Q: The target is the transcription antitermination factor NusG from Mangrovibacterium, possibly just one domain of it.

Target sequence: MKWYAVYVKAKHERKVFEMLQRRDIEAYLPLRKVVRQWSDRKKTVEEPLIRGYLFVRIDIRRYYETISVPGIINFVRFDNRPAIIPEHQINDLKLFLKNDIPGLEVTNERIKKGQLVKIRTGAFANFIGEISELRGRKRLLIRIDQLGCIIHADLGSNQVELIEAVEIERFGK

Starting minibinder: QSIEEEILKVMIEAFADYLNISPSDIKKELESIAEKVKDPSDLFEEAIELAKKNKSKGNKEVIEKLESMRDFYKEAEKQ

Here is the predicted structure of the unmutated complex.
Amino acid sequence: MKWYAVYVKAKHERKVFEMLQRRDIEAYLPLRKVVRQWSDRKKTVEEPLIRGYLFVRIDIRRYYETISVPGIINFVRFDNRPAIIPEHQINDLKLFLKNDIPGLEVTNERIKKGQLVKIRTGAFANFIGEISELRGRKRLLIRIDQLGCIIHADLGSNQVELIEAVEIERFGK
Amino acid sequence: QSIEEEILKVMIEAFADYLNISPSDIKKELESIAEKVKDPSDLFEEAIELAKKNKSKGNKEVIEKLESMRDFYKEAEKQ
């Protein structure tokens, strides 16, 4: 069982997600909360974070069953094969959205490789991730190379500790 | 039941869903092609060419889906 990304018909993300669930295919559709102002009140709605994509957790032998779902166009590909998304990236994304991490943005622009840190304070204490500076602000990044996108968010006032690659191997277990 | 039957079913659904073709009409055409070819790889190639001839919106999506299935089938057959 591994995570894959699928790319879907525009504005069909929720419909495809529901069809996957009815077929007992484990799926994840990242949704972000957006507050919309009405004349006399605010309304919170959820919208896809990464438009046109969602994730499925399957044994690859279910490939034909998965791709047959109406609205799925294709698996995201890497080296002419369905691209495997590391599970830690899925978990990191779930953590970002569960905790309403501030300033969450998605970009297809290139961001220079940043520094690896351990977060020391707040809801993300002990989280290991990449930070980079964008427009004078430090941003916590999730690089999903297979999608060619970066999800990034405001680090805020959280304290961080720089981590060298050797230390990451010690903590990656 | 067979992998060939599953492939044909997915092809019919892809053409009907993305190219707005009657499922019964496309089924007839794809089944005729399947009778002429011996290998599912050749069926994919013929189906891709059929999709290319249809200039409707969505033909790129069908072509991409068919190419993905063909490539997956070829990889699975390599043993």
């Amino acid at each position: 069982m591994k995570w894959y990304a699928v790319y879907v018909k525009a504005k069909h993300e929720r419909k495809v997600f529901e069809m996957l669930q009815r077929r007992d295919i484990e799926a994840y559709l990242p949704l972000r909360k957006v507050v919309r102002q009405w004349s006399d009140r605010k309304k919170t709605v959820e919208e896809p974070l990464i438009r046109g994509y969602l994730f499925v957790r399957i044994d690859i032998r279910r490939y034909y069953e998965t791709i047959s779902v109406p609205g799925i166009i294709n698996f995201v590909r890497f080296d002419n094969r369905p691209a495997i998304i590391p599970e830690h990236q899925i978990n990191d994304l779930k953590l970002f959205l569960k905790n309403d991490i501030p300033g969450l943005e998605v970009t297809n622009e290139r961001i220079k490789k940043g520094q690896l840190v351990k977060i020391r304070t707040g809801a993300f204490a002990n989280f290991i991730g990449e930070i980079s500076e964008l427009r004078g602000r430090k941003r916590l990044l999730i690089r999903i190379d297979q999608l060619g996108c970066i999800i990034h968010a405001d680090l805020g006032s959280n304290q961080v500790e720089l981590i060298e690659a050797v230390e990451i191997e010690r903590f990656g277990k | 039941q067979s992998i060939e039957e599953e492939i044909l079913k997915v092809m019919i659904e892809a053409f009907a869903d993305y190219l707005n073709i009657s499922p019964s009409d496309i089924k007839k055409e794809l089944e005729s092609i399947a009778e002429k070819v011996k290998d599912p790889s050749d069926l994919f190639e013929e189906a891709i060419e059929l999709a290319k001839k249809n200039k409707s919106k969505g033909n790129k999506e069908v072509i991409e889906k068919l190419e993905s299935m063909r490539d997956f089938y070829k990889e699975a057959e390599k043993q």

A: All structures and binding outcomes here are predictions from a computer model, and none is a laboratory measurement.

Q: The first swap is Glu75Trp, in the binder's fourth helix, where the glutamate only grazes the target's Arg81. What happens?

A: Predicted affinity is about the same, so Glu75 stays. The tryptophan lies against the target's Ile60, Arg81 and Pro82, but the binder adopts a different pose, so these contacts are not simply additions to the old interface.

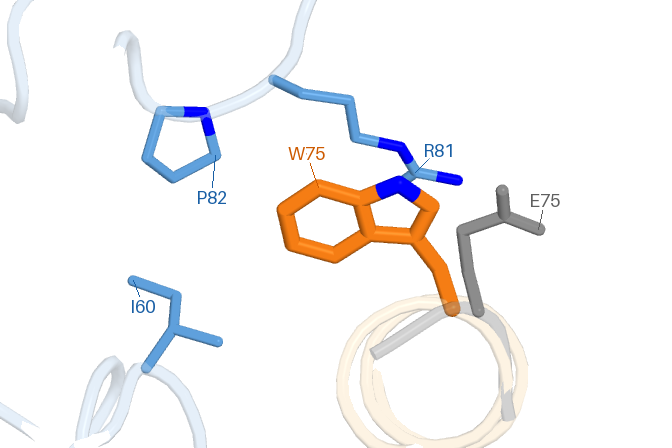
Glu75Trp beside the target's Ile60, Arg81 and Pro82, with the old binder laid onto the new pose; the old side chain is gray, the new one orange and the target's residues blue. Each close-up shows one of several predicted models, with close polar atoms joined by dashes; the text goes by what most predictions agree on, which may be fewer bonds.

Q: In the same helix, Tyr73 brushes the target's Tyr64. What does Tyr73Arg do?

A: It leaves predicted affinity essentially unchanged and is not kept. Arginine makes the same glancing contact, which suggests the aromatic ring contributes little here.

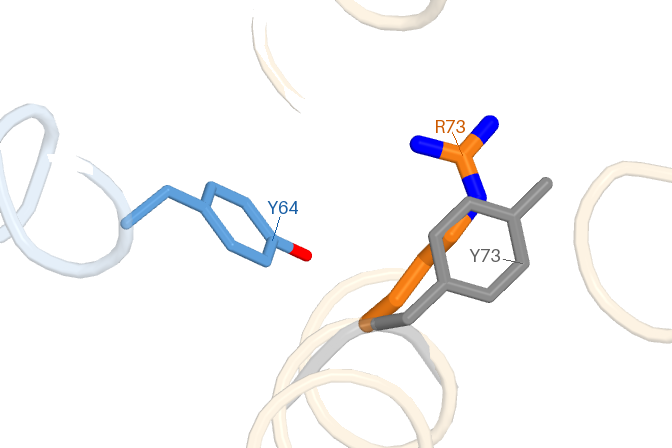
Tyr73Arg with the target's Tyr64.

Q: Next door, the binder's Phe72 rests against the target's Ile60, Tyr63 and Tyr64. How does Phe72Ile fare?

A: Predicted affinity is lower, and the swap is dropped. The binder can no longer be placed reliably, so its new contacts are unknown. Isoleucine is hydrophobic too, but probably too short to cover what the ring does.

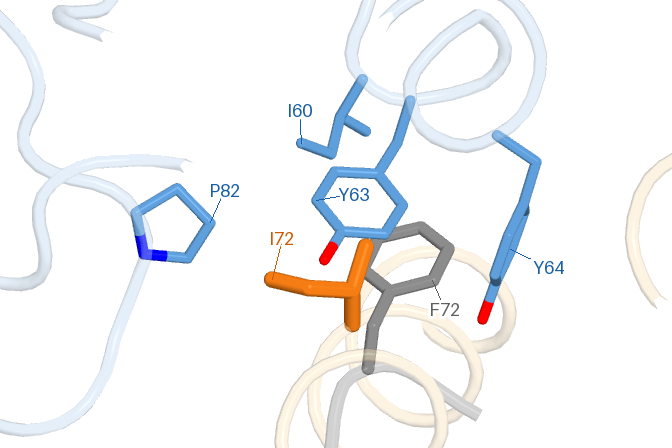
Phe72Ile with the target's Ile60, Tyr63, Tyr64 and Pro82.

Q: And Phe72Leu, against those same three target residues?

A: This also gives lower predicted affinity and an uncertain pose, so Phe72 remains. Leucine branches farther from the backbone than isoleucine, which points to the loss of the broad, flat ring as the shared problem.

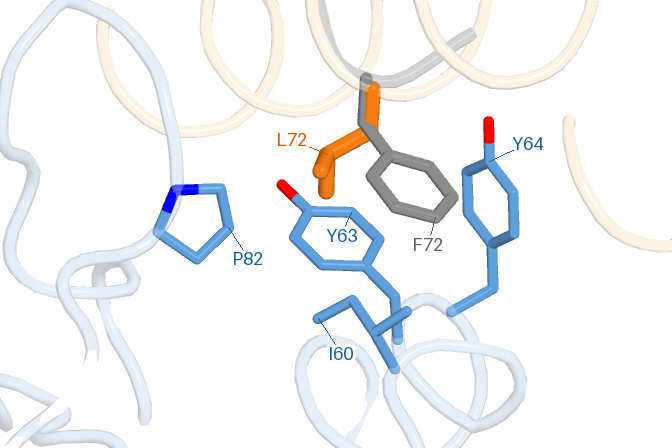
Phe72Leu, laid onto the earlier design's pose, with the target's Ile60, Tyr63, Tyr64 and Pro82.

Q: In the binder's first helix, Glu6 leans on the target's Tyr64. What comes of Glu6Asp?

A: There is no real change in predicted affinity, and Glu6 stays. The shorter aspartate makes no lasting contact, and the binder's Ile3 also lets go of Tyr64. Both contacts seem dispensable.

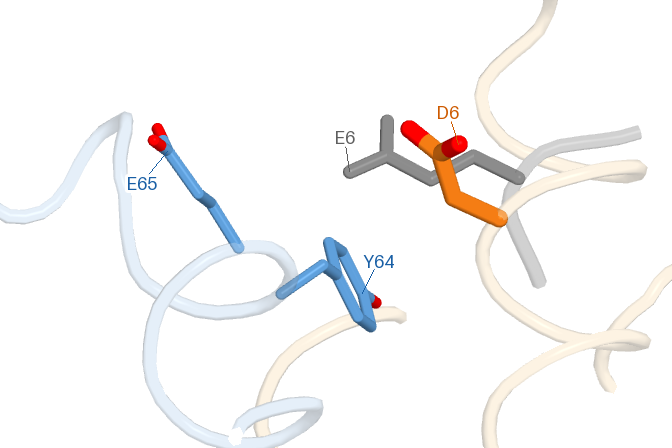
Glu6Asp with the target's Tyr64 and Glu65.

Q: What about Tyr73Gln, replacing the binder tyrosine that skims the target's Tyr64?

A: Predicted affinity is higher, making this the best design so far. Glutamine forms a hydrogen bond to Tyr64. Its amide apparently has a reach and geometry that suit this partner, which tyrosine and arginine only brush.

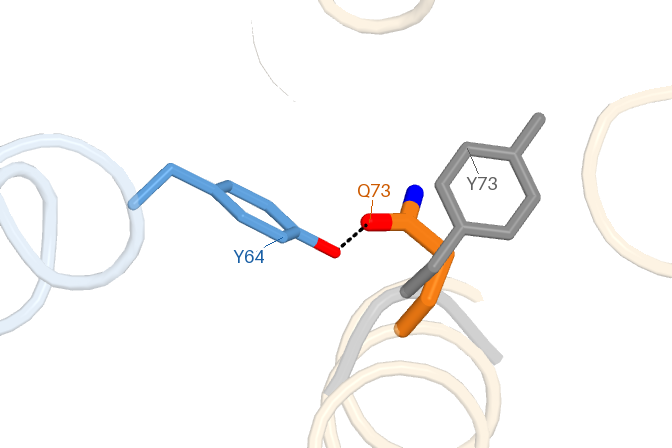
Tyr73Gln with the target's Tyr64.

Q: With Gln73 in place, the next step is Asp71Glu. The aspartate, in the fourth helix, forms a salt bridge with the target's Arg77. Does the extra length matter?

A: Hardly: predicted affinity holds about level, and Asp71 stays. Glutamate still touches Arg77 but without the salt bridge, so that pairing does not look essential.

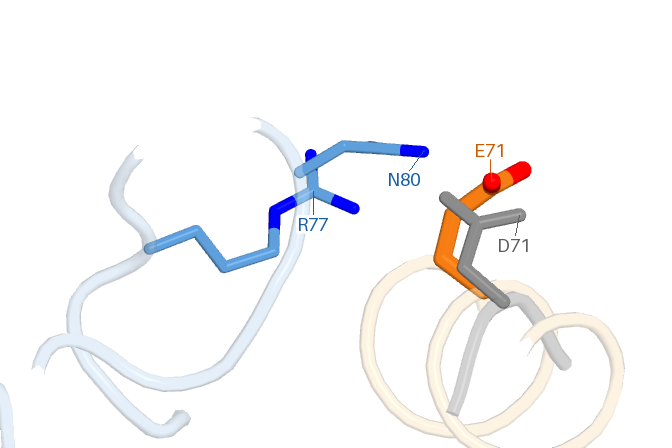
Asp71Glu with the target's Arg77 and Asn80.

Q: Ala14, in the binder's first helix, has no consistent contact with the target. What does Ala14Met do?

A: Predicted affinity is much higher, and this becomes the best design so far. Methionine reaches the target's Ser68, and the pose shifts. The binder's Phe44 now meets Tyr64, its Glu61 forms a salt bridge with Lys9, and its Lys65 gains a hydrogen bond to the backbone of Val69.

Some contacts go: binder Val10 leaves target Ser68, binder Lys65 stops pressing on Ile67, and the binder's own Ser68 loses its backbone hydrogen bond to Tyr63. The long, flexible methionine probably fills a gap and reseats the binder, so the gain may be spread across the interface.

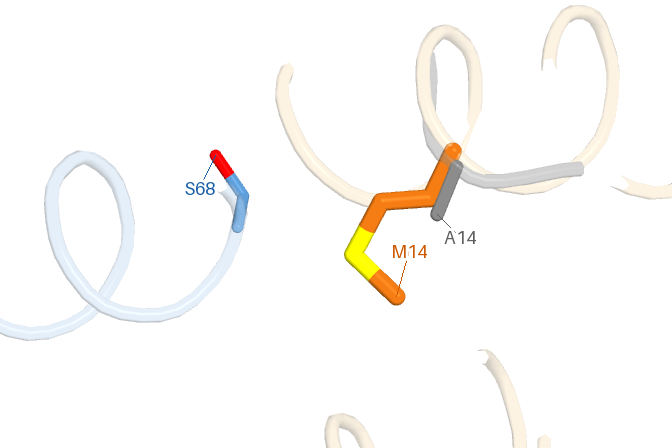
Ala14Met with the target's Ser68, the old binder laid onto the new pose.

Q: Met14 now sits against the target's Ser68. How does Met14Phe compare?

A: Its predicted affinity is far lower, so Met14 stays. Phenylalanine still touches that serine, while the binder's Ser68 trades its side-chain hydrogen bond to the target's Tyr63 for a backbone one. These small changes hardly explain the drop, though a rigid ring may fit poorly where methionine can bend.

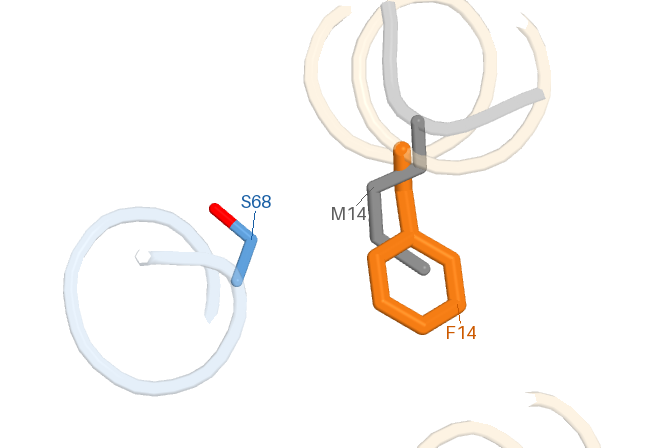
Met14Phe with the target's Ser68.

Q: Phe44, in the binder's third helix, lies against the target's Tyr64. What about Phe44Met?

A: The two come out about equal in predicted affinity, and Phe44 is retained. Methionine keeps the Tyr64 contact. Elsewhere, binder Lys65 regains its contact with Ile67, and binder Met69 loses one with target Ser68. Position 44 seems content with a sizeable hydrophobic side chain, aromatic or not.

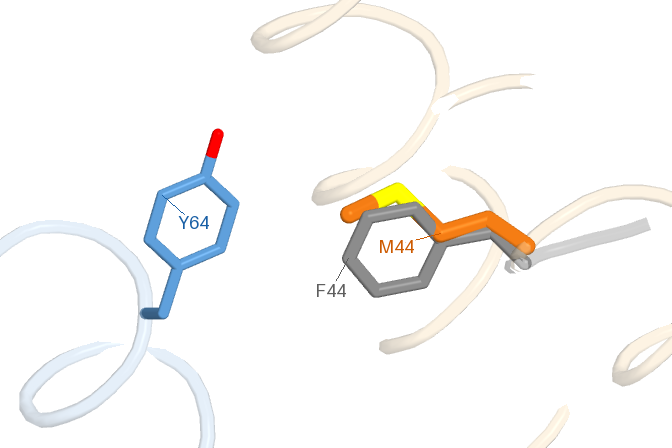
Phe44Met with the target's Tyr64.

Q: The binder's Phe72 now touches the target's Pro82 as well as Ile60, Tyr63 and Tyr64. What does Phe72Leu do in this setting?

A: Predicted affinity is much lower, with no dependable pose, and the swap is discarded. The contacts gained with Met14 evidently cannot make up for losing the ring, which looks like a central anchor.

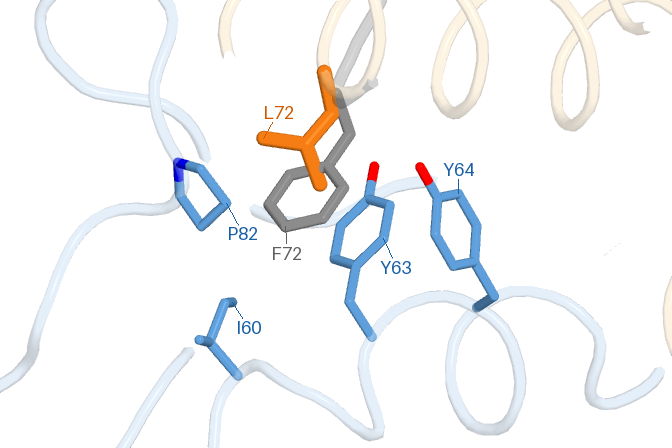
Phe72Leu with the target's Ile60, Tyr63, Tyr64 and Pro82.

Q: Lys65, in the binder's fourth helix, hydrogen-bonds to the backbone of the target's Ile67, Val69 and Ile72, and touches its Ser68. What follows from Lys65Tyr?

A: A far lower predicted affinity, so Lys65 stays. The model cannot settle on a placement for this variant. Lysine's charged tip can donate hydrogen bonds to several backbone carbonyls at once, which a single hydroxyl on a stiff ring is unlikely to reproduce.

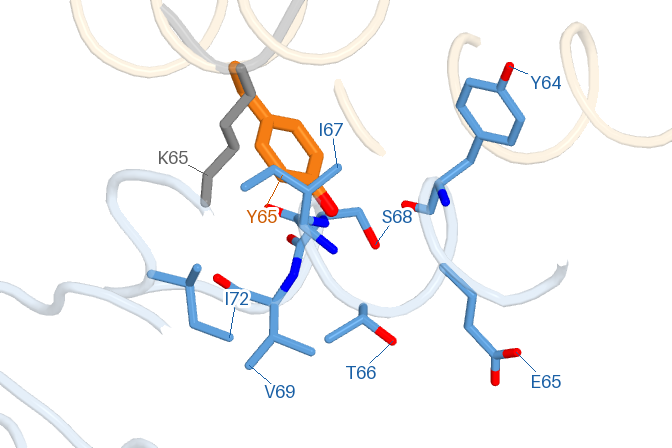
Lys65Tyr, laid onto the earlier design's pose, with target residues including Ile67, Ser68, Val69 and Ile72.

Q: In the binder's first helix, Tyr18 now rests on the target's Pro70. What is the effect of Tyr18Phe?

A: Predicted affinity is higher, and Phe18 joins Met14 and Gln73 in the best design so far. The ring stays on Pro70, while binder Met69 loses its contact with target Ser68. No new contact explains the gain. Tyr18 bonded to the backbone of the target's Ile72 in the starting pose but no longer does, so removing its hydroxyl may spare the cost of burying an unpaired polar group.

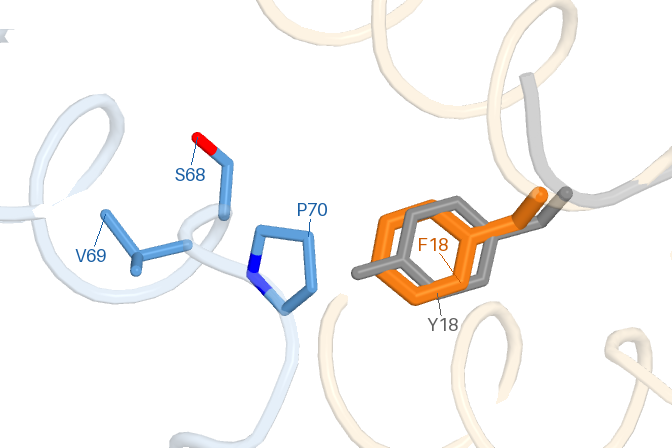
Tyr18Phe with the target's Ser68, Val69 and Pro70.

Q: The binder's Glu75 now lies against the target's Arg81. How does Glu75Arg turn out?

A: Predicted affinity is much lower, and Glu75 is kept. Arginine makes a hydrogen bond to the backbone of the target's Asn80, but it also brings positive charge near Arg81. Repulsion is a plausible cause, and fits with the uncharged tryptophan being tolerated earlier, albeit in another pose.

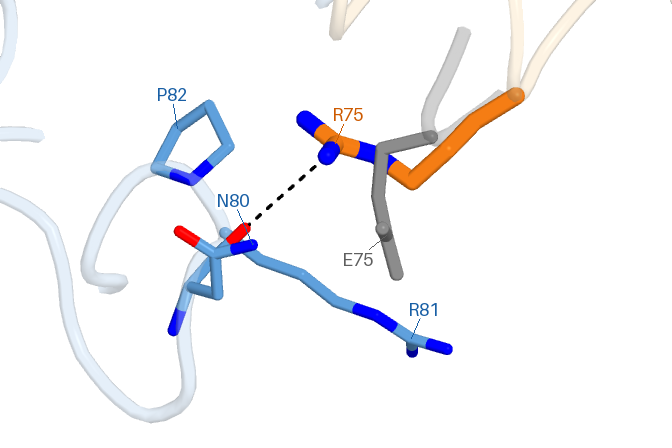
Glu75Arg with the target's Asn80, Arg81 and Pro82.

Q: Asp17, in the binder's first helix, makes no persistent contact with the target. What does Asp17Met bring?

A: Little difference in predicted affinity, so it is not carried forward. Methionine reaches the target's Pro70, but the binder's Phe18 already covers that residue, and a second contact may have little to add.

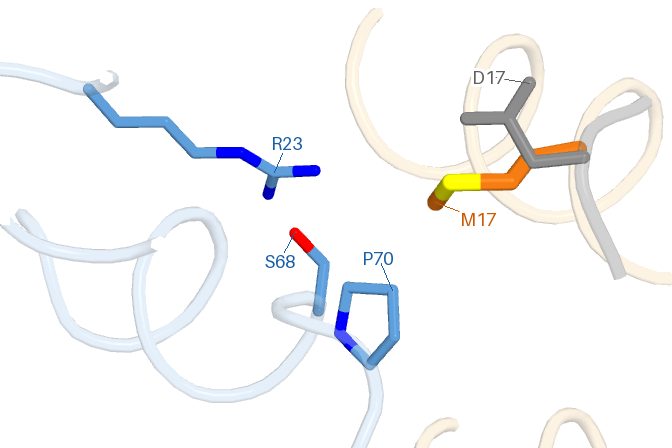
Asp17Met with the target's Arg23, Ser68 and Pro70.

Q: Asp25, in the binder's second helix, also lacks a regular partner on the target. What about Asp25Glu?

A: Predicted affinity stays about where it is, and Asp25 remains. Glutamate finds no partner either, as might be expected of a swap that preserves charge away from the interface.

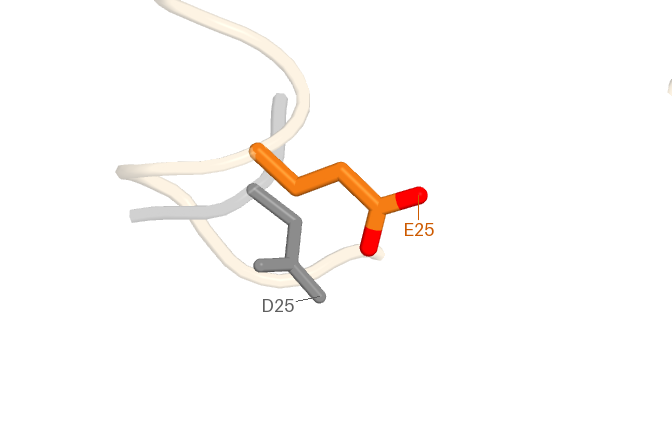
Asp25Glu, with no target residue close enough to be drawn.

Q: Glu61, in the binder's fourth helix, has a salt bridge with the target's Lys9 and a hydrogen bond to the backbone of Gly71. What does Glu61Tyr do?

A: Predicted affinity is far lower, and the swap is rejected. Tyrosine makes neither bond and only skims the target from Ser68 to Ile72. Binder Lys65 loses its contact with target Ser68 and its bond to Val69, binder Ser68 loses its bond to Tyr63, and binder Glu6 comes close to the like-charged target Glu65. The carboxylate probably helps hold this whole polar network in place.

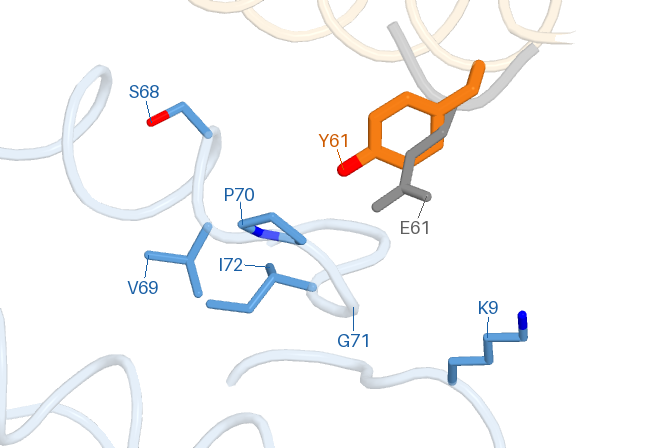
Glu61Tyr with the target's Lys9, Ser68, Val69, Pro70, Gly71 and Ile72.

Q: Which design is best overall?

A: The one carrying Ala14Met, Tyr18Phe and Tyr73Gln. Its predicted affinity is much higher than that of the starting design, and its interface is modelled with confidence.

Final sequence: QSIEEEILKVMIEMFADFLNISPSDIKKELESIAEKVKDPSDLFEEAIELAKKNKSKGNKEVIEKLESMRDFQKEAEKQ

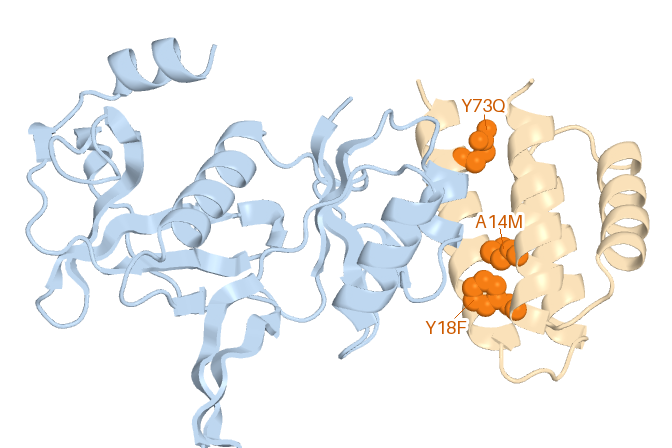
The whole final complex, with the target pale blue, the binder pale orange and the side chains that differ from the start as orange spheres.

Q: What does this target want from a binder?

A: The predictions favor hydrophobic cover around the target's Tyr63 and Tyr64. The binder's Phe72 supplies an aromatic anchor that also reaches Ile60 and Pro82, while its Ile7, Val10, Phe44 and Met69 gather around Tyr64. They also favor a flexible methionine at binder position 14 against target Ser68, and a ring without a hydroxyl at 18 against Pro70.

On the polar side, they favor lysine at binder position 65 for the backbone of the target's Ile67, Val69 and Ile72, glutamate at 61 for Lys9 and Gly71, and glutamine at 73 for Tyr64. The binder's Ser68 bonds to Tyr63 and Asn74, though no step tests it.

They disfavor smaller aliphatic side chains at binder position 72, phenylalanine at 14, tyrosine at 61 or 65, and arginine at 75 beside the target's Arg81. Binder positions 6, 17, 25, 44 and 71 tolerate the swaps tried, and an added contact alone, as at 17, is no assurance of higher predicted affinity.